# A minibinder for a DRBM domain, one side chain at a time

Our starting design is a minibinder of 67 residues that meets its target with two helices and the glutamate-rich loop between them. The target is a DRBM domain-containing protein from the Trifolieae, and the sequence used here may be just one domain of it.

Here is the starting design: SRAALLRQYESMQRRLLRKLAAMEAGLPPEEEEEEEEEERGMDEEDVRIVLRNTARFIRRLRALLAQ

And here is the target: MYKAQLQELCQRQMWNLPKYSTQQNGGLPHNPSFKASVVVNGVTFITSDAFKTTKEAQNQAALVAFTNLSSSPPSGTLSLHVFALFP

A model of the two together, with the target as the first chain:
């Protein structure tokens, strides 16, 4: 769900496709743990929590990115408001 | 560049059309080699939404490049 919304935002802004990266954050084969990141317009958004599947991790990274980017007016030179997440 | 952007989204469109056809045929989803991370785990509804938006965007990019 959030992956599709984030991708639509990138299209509206004329940005490259969002680029996801998922890594196993430890765990055993029966209890794996994953974190994800997504890069959008040069800004990296990372999940703070670990998830049991790569799908959950990526959806959460997309949610973080979309929420932060949607609350910001990234209209280029219109206004210099930095609402992108910089932890 | 807009041309590079167009190529990127056209490539995604081709991959998602293939994915949708497989879903409609009941075939197992591909997991790794031919699927990009950004497309992984999308259900049929998400794929349809993205394809619709992407077709519109590709037409926009092609029009801009033709100017």

The binder's first helix lies along a target loop, from Met14 to Leu17. Its second helix rests against the target helix that carries Ala4, Glu8 and Gln11. The connecting loop reaches the target's Lys3, its strand residues Lys19 and Tyr20, and another helix bearing Lys55 and Gln58.

Every structure and binding outcome here is computed, and none is measured. A script picks the substitutions, and each variant is built on the running best and compared with it.

## The helices around the target's Met14

We begin with F57W, in the binder's second helix, where Phe57 rests against the target's Gln11 and Met14. Predicted affinity is lower, so phenylalanine stays. The tryptophan keeps both neighbours and adds the target's Arg12, while binder Val50 picks up target Gln7. These contacts do not explain the loss, but they do show that touching more of the target is no guarantee of improvement.

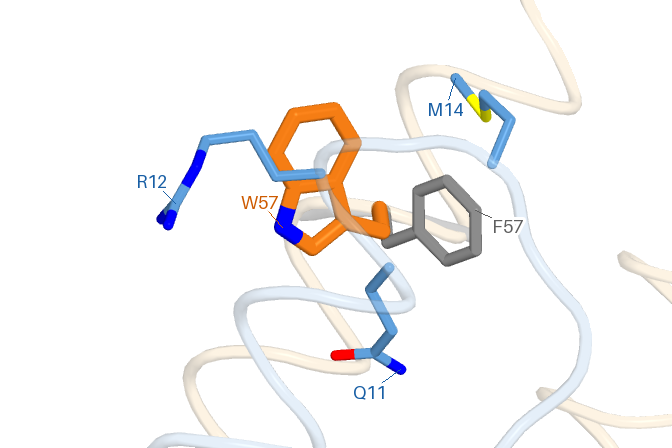
F57W is shown with the old side chain in gray, the new one in orange, and the target's Gln11, Arg12 and Met14 in blue. The close-ups each come from a single predicted structure, whose polar contacts are dashed; the text follows the consensus of the predictions, so the two can differ.

Next is R2I, near the beginning of the first helix, where Arg2 only grazes the target's Met14. Predicted affinity is essentially unchanged, and we keep the starting design. Isoleucine is just as peripheral. Elsewhere, binder Leu64 takes over from Leu61 against that methionine, and binder Gln8 gains a hydrogen bond to target Asn16. Position 2 probably lies too near the edge to matter much.

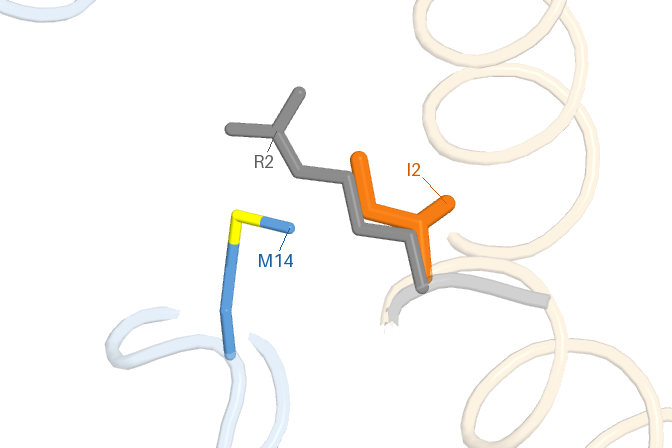
R2I is shown beside the target's Met14.

Now take R2F together with Y9V. Arg2 is that same edge residue, whereas Tyr9 lies against the target's Gln11 and Leu17 and forms a hydrogen bond to the backbone of its Trp15. This variant comes out far behind in the prediction and is dropped. The binder can no longer be placed reliably, so we have no new contacts to read. Valine lacks tyrosine's reach and hydroxyl, making it the likelier cause, although the two substitutions are not separated.

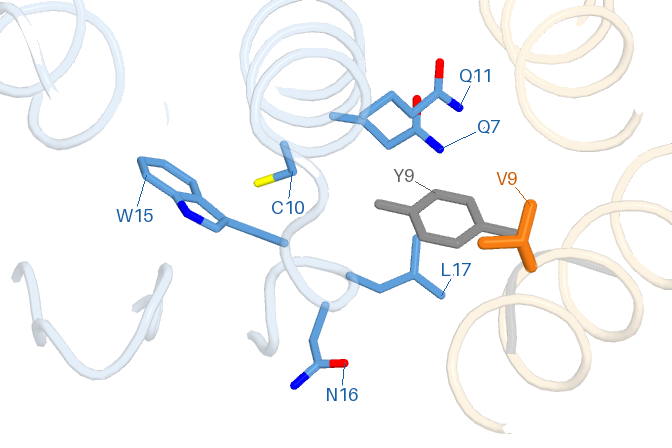
Y9V is laid onto the earlier design's pose, near target residues including Gln11, Trp15 and Leu17.

Another variant combines Y9I with G41E, replacing the same tyrosine and a loop glycine whose backbone hydrogen-bonds to the target's Lys55. The pair is predicted to weaken binding greatly, and neither is kept. Again, no trustworthy arrangement of the complex emerges. Both variants that remove Tyr9 fare badly, which suggests that its ring and hydroxyl matter, but G41E could share the blame here.

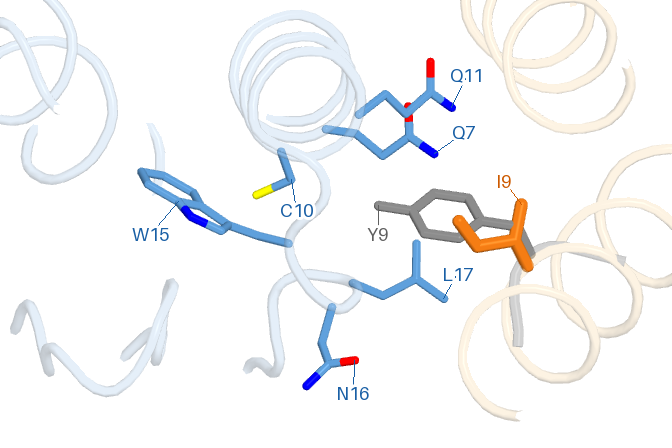
Y9I is overlaid on the earlier design's pose, with the target's Gln7, Cys10, Gln11 and Trp15 through Leu17.

Back on the second helix, L61R replaces a leucine that leans on the target's Met14. Predicted affinity is far lower, and leucine stays. The binder's position becomes uncertain, so we can only infer the reason: a methionine offers a nonpolar surface, which probably suits leucine much better than a charged arginine.

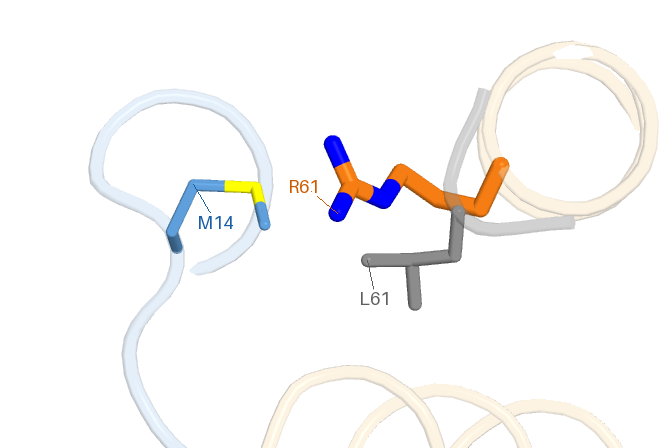
L61R appears next to the target's Met14.

## The target's Gln7 and the binder's loop

M12H changes a first-helix methionine that touches the target's Gln7 and Leu17. The variant comes out ahead in the prediction and becomes the running best. Histidine keeps the contact with Leu17 and makes a hydrogen bond to Gln7. Binder Tyr9 also gains contact with target Gln7 and Asn16, and binder Glu37 bonds to target Thr22, though binder Glu38 leaves target Tyr20. Histidine plausibly suits this mixed site because it offers a flat ring to the leucine and a polar nitrogen to the glutamine.

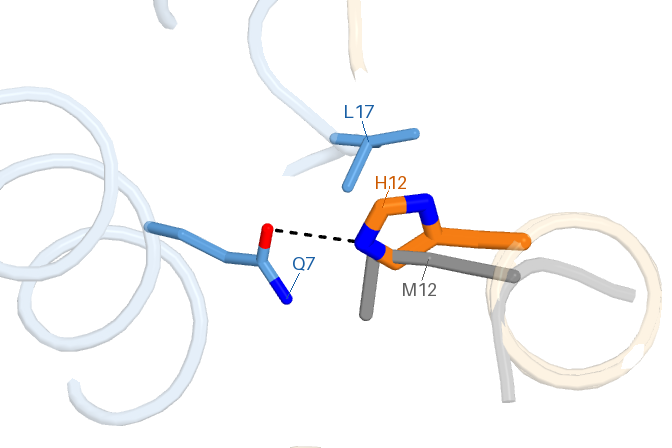
M12H is shown with the target's Gln7 and Leu17.

With His12 in place, we move into the loop for E38H. In the running best, Glu38 touches the target's Leu17 and forms a salt bridge with its Lys19. The two designs come out about level in the prediction, so glutamate remains. Histidine gives up those contacts for a backbone hydrogen bond to target Lys3 and packing against target Tyr20. It looks like an even trade.

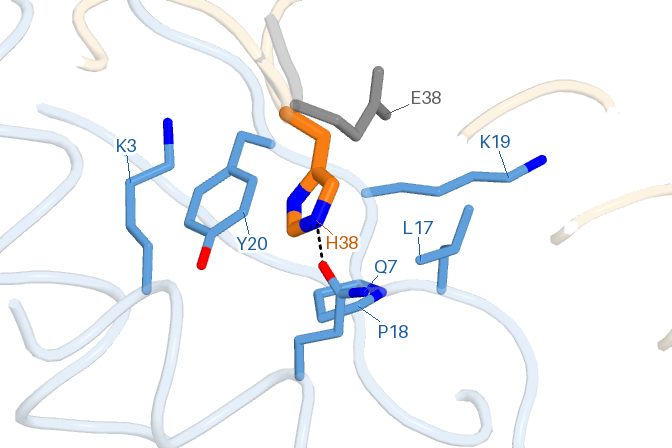
E38H is shown among the target's Lys3, Gln7 and Leu17 through Tyr20.

A little further along, R40N replaces an arginine that holds the target's Lys3 through a backbone hydrogen bond. Predicted affinity hardly moves, and the substitution is not carried forward. Asparagine makes the same bond, presumably because it needs no particular side chain. Binder Glu37 loses its contacts with target Tyr20, Thr22 and Gln58, while binder Glu38 regains Tyr20, with no evident net effect.

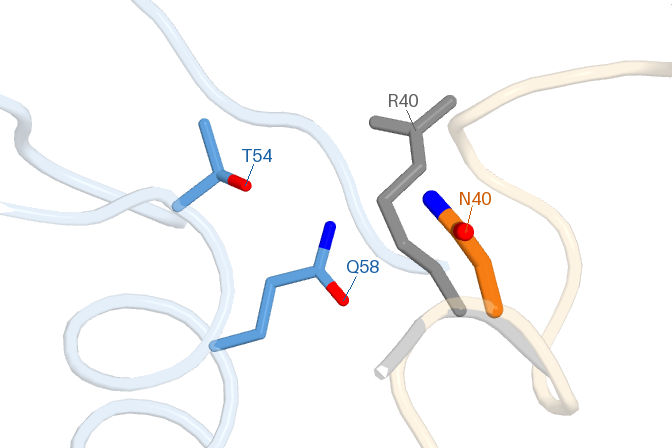
R40N is drawn with the target's Thr54 and Gln58.

Next door, G41D gives a side chain to the glycine whose backbone bonds to the target's Lys55. This is predicted neither to strengthen nor to weaken binding appreciably, so glycine stays. Aspartate replaces the backbone bond with packing against Lys55 and a hydrogen bond to the target's Thr54. The gains may simply balance the losses.

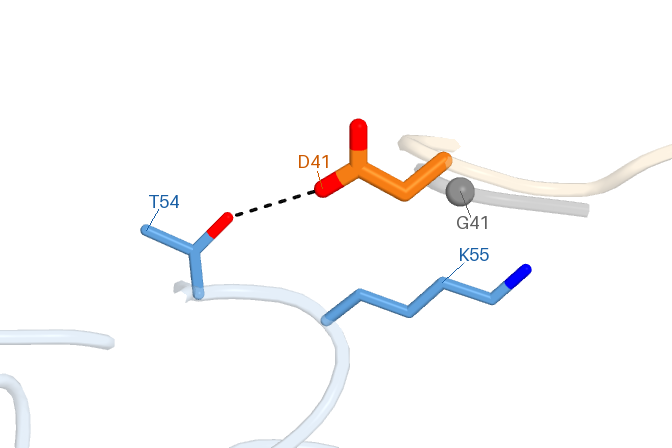
G41D appears beside the target's Thr54 and Lys55.

The binder has a Thr54 of its own, in the second helix, and T54I replaces it. In the running best, this threonine hydrogen-bonds to the target's Gln7. The substitution is predicted to destabilize the complex and is discarded. Isoleucine only brushes target Gln7 and Gln11, and binder Tyr9 loses its contact with Gln7 too. Threonine and isoleucine branch in the same way, so the missing hydroxyl is the likely explanation.

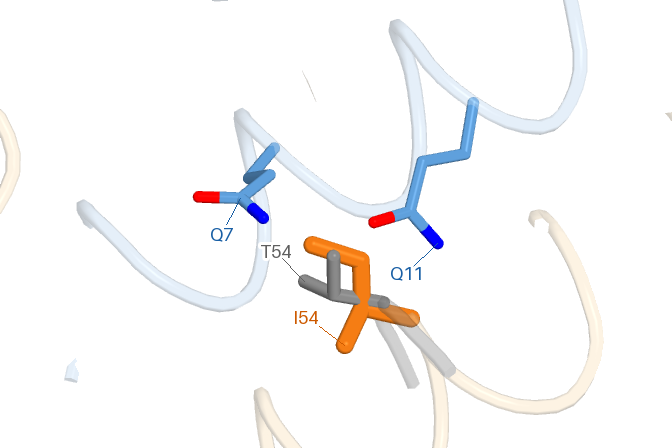
The binder's T54I is shown with the target's Gln7 and Gln11.

We return to the loop with R40K, which keeps the positive charge on the residue whose backbone bonds to target Lys3. The prediction is roughly a tie, leaving the running best as it is. Lysine preserves the backbone bond, and binder Glu37 loses its bond to target Thr22. Arginine's particular head group seems to contribute little here.

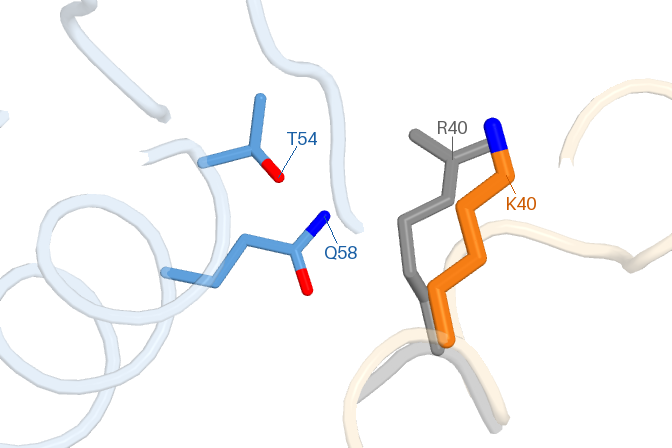
R40K is shown near the target's Thr54 and Gln58.

## Around the target's Leu17, Lys19 and Tyr20

Now consider Q8E together with R40Q. Binder Gln8 lies against the target's Asn16 and Leu17 and hydrogen-bonds to the Leu17 backbone, while Arg40 has its backbone bond to target Lys3. Predicted affinity is higher, and both substitutions join His12 in the running best.

Each new residue keeps the old contacts and adds to them. Binder Glu8 gains a hydrogen bond to target Asn16 and a salt bridge with target Lys19, and Gln40 gains a hydrogen bond to target Gln58. Notice that partners change hands: binder Glu38 lets go of Lys19, and binder Glu37 lets go of Gln58. A salt bridge may be better supported from a helix than from a loop, but we cannot assign the gain to either substitution alone.

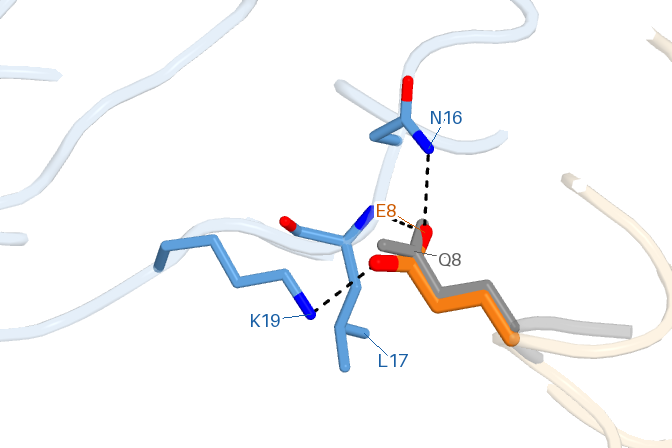
Q8E is shown with the target's Asn16, Leu17 and Lys19.

On this background comes E38L, at a glutamate that now touches only the target's Leu17. It is predicted to strengthen binding, and we carry it forward. Leucine nestles against both Leu17 and Tyr20 of the target, and its backbone bonds to target Lys3. Binder Asn53 also engages the target's Glu8, while binder Tyr9 slips away from target Gln7 and Asn16. With no salt bridge left to sacrifice, a nonpolar side chain probably makes better use of this patch. The earlier histidine reached Tyr20 as well, but at the cost of both Leu17 and the bridge.

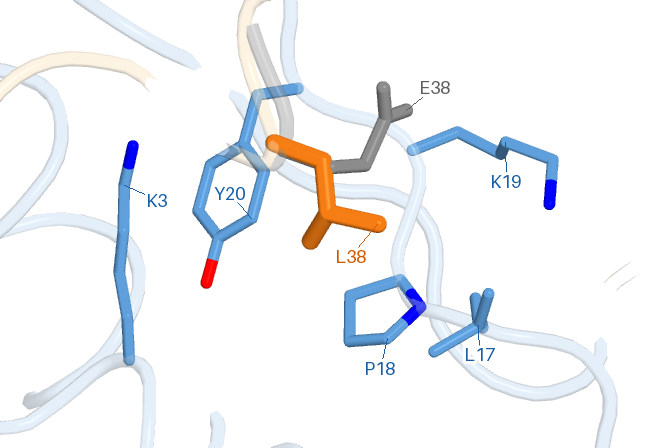
E38L appears with the target's Lys3 and Leu17 through Tyr20.

What about E8Y? The binder's Glu8 has packing and hydrogen bonds with target Asn16 and Leu17, plus its salt bridge with target Lys19. The change is predicted to destabilize the complex severely, so glutamate stays. No dependable placement of the binder is found. A bulky, neutral tyrosine cannot form the salt bridge, and since neutral glutamine was tolerated here, it probably disrupts the hydrogen bonding or the fit as well.

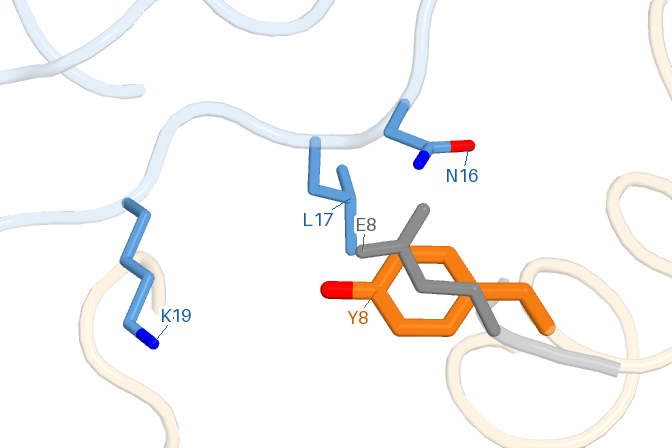
The binder's E8Y is drawn beside the target's Asn16, Leu17 and Lys19.

## The target's helices and its Asn16

Q40W replaces the loop glutamine that bonds to the target's Gln58 and, through its backbone, to the target's Lys3. This variant comes out behind in the prediction and is set aside. Tryptophan keeps the backbone bond and lies against target Thr54 and Lys55, but loses the bond to Gln58. Other loop contacts shift: binder Glu35 and Met42 find partners, while binder Glu32 loses target Thr54 and binder Glu37 loses target Lys3 and Tyr20. The large ring seems to be accommodated at its neighbours' expense.

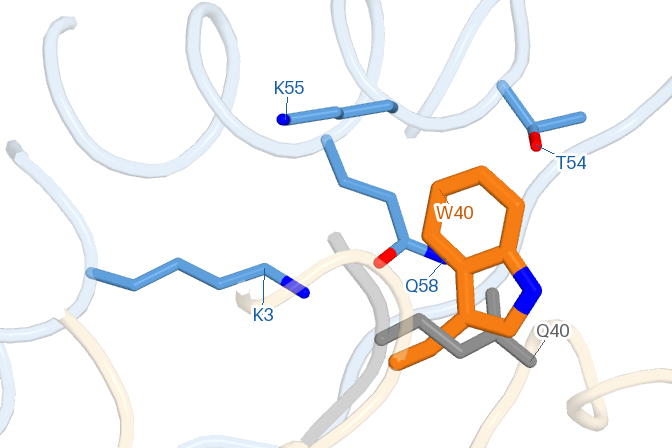
Q40W is shown with the target's Lys3, Thr54, Lys55 and Gln58.

In the second helix, V50L lengthens a side chain that sits against the target's Ala4. Predicted affinity is much lower, and valine is retained. Leucine still touches Ala4 and also reaches target Gln7, yet binder Asn53 loses its hold on the target's Glu8, and binder Glu32 loses its bond to the target's Thr54. One reading is that the helices meet so closely here that even an extra carbon disturbs how they sit.

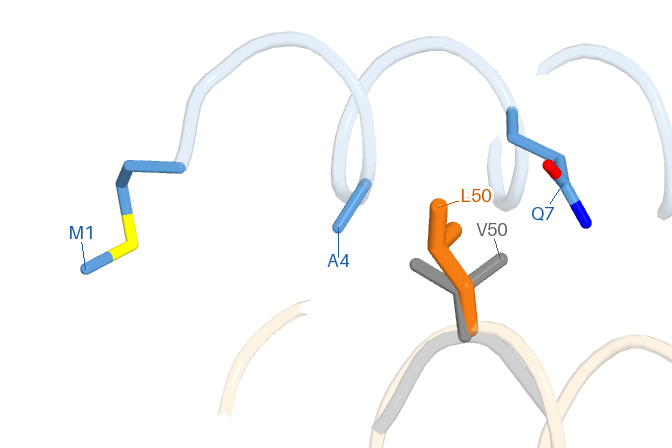
V50L appears alongside the target's Met1, Ala4 and Gln7.

We turn to E8F paired with Q40Y. Binder Glu8 engages the target's Asn16, Leu17 and Lys19, and Gln40 engages its Lys3 and Gln58. Together, the substitutions are predicted to weaken binding sharply, and the running best stands. Phenylalanine retains only packing against Asn16, and tyrosine only the backbone bond to Lys3. Binder Glu32 and Glu37 lose the same contacts as with Q40W, and new backbone bonds from binder Glu35 and Glu36 evidently do not compensate. Either substitution could contribute, since an aromatic residue alone at each position also lowers predicted affinity.

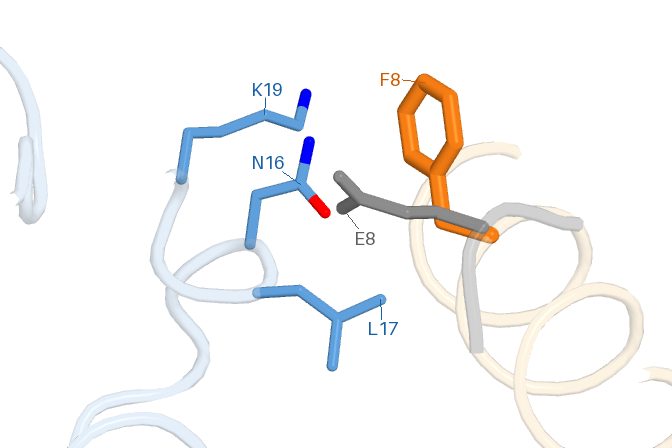
The binder's E8F is shown with the target's Asn16, Leu17 and Lys19.

## The interface as a whole

The best design overall carries Q8E, M12H, E38L and R40Q. It comes out far ahead of the starting design in the prediction, and its interface is modelled with confidence.

Here is its sequence: SRAALLREYESHQRRLLRKLAAMEAGLPPEEEEEEEELEQGMDEEDVRIVLRNTARFIRRLRALLAQ

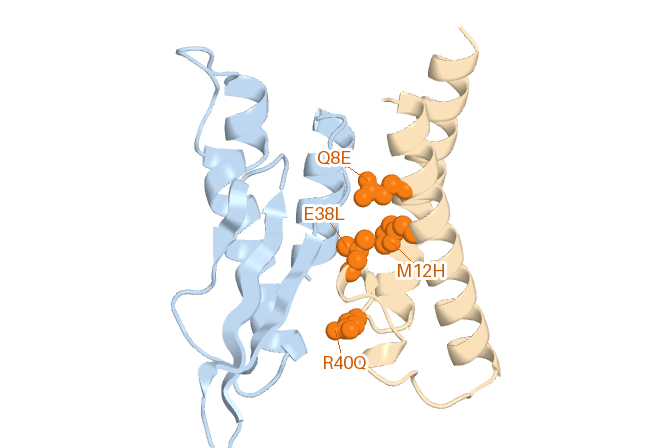
The whole final complex is shown with the target in pale blue, the binder in pale orange, and the side chains that differ from the start as orange spheres.

So what does this target want from a binder? On the first helix, the predictions favor side chains that both pack and form hydrogen bonds. That means glutamate at position 8 for the target's Asn16, Leu17 and Lys19, histidine at 12 for its Gln7 and Leu17, and probably tyrosine at 9 for its Gln11 and Trp15 backbone.

In the binder's loop, they favor leucine at 38 against target Leu17 and Tyr20, at least once position 8 supplies the salt bridge. Position 40 holds target Lys3 through its backbone and accepts several polar side chains, with glutamine also reaching target Gln58. On the second helix, they favor a compact valine at 50 opposite target Ala4, threonine at 54 for target Gln7, and nonpolar phenylalanine at 57 and leucine at 61 around target Met14.

The predictions argue against aromatic rings at binder positions 8 and 40, extra bulk at 50 and 57, losing the hydroxyl at 54, arginine at 61 and, less certainly, smaller aliphatic residues at 9. They favor matching each side chain to the size and polarity of its patch over simply covering more of the target.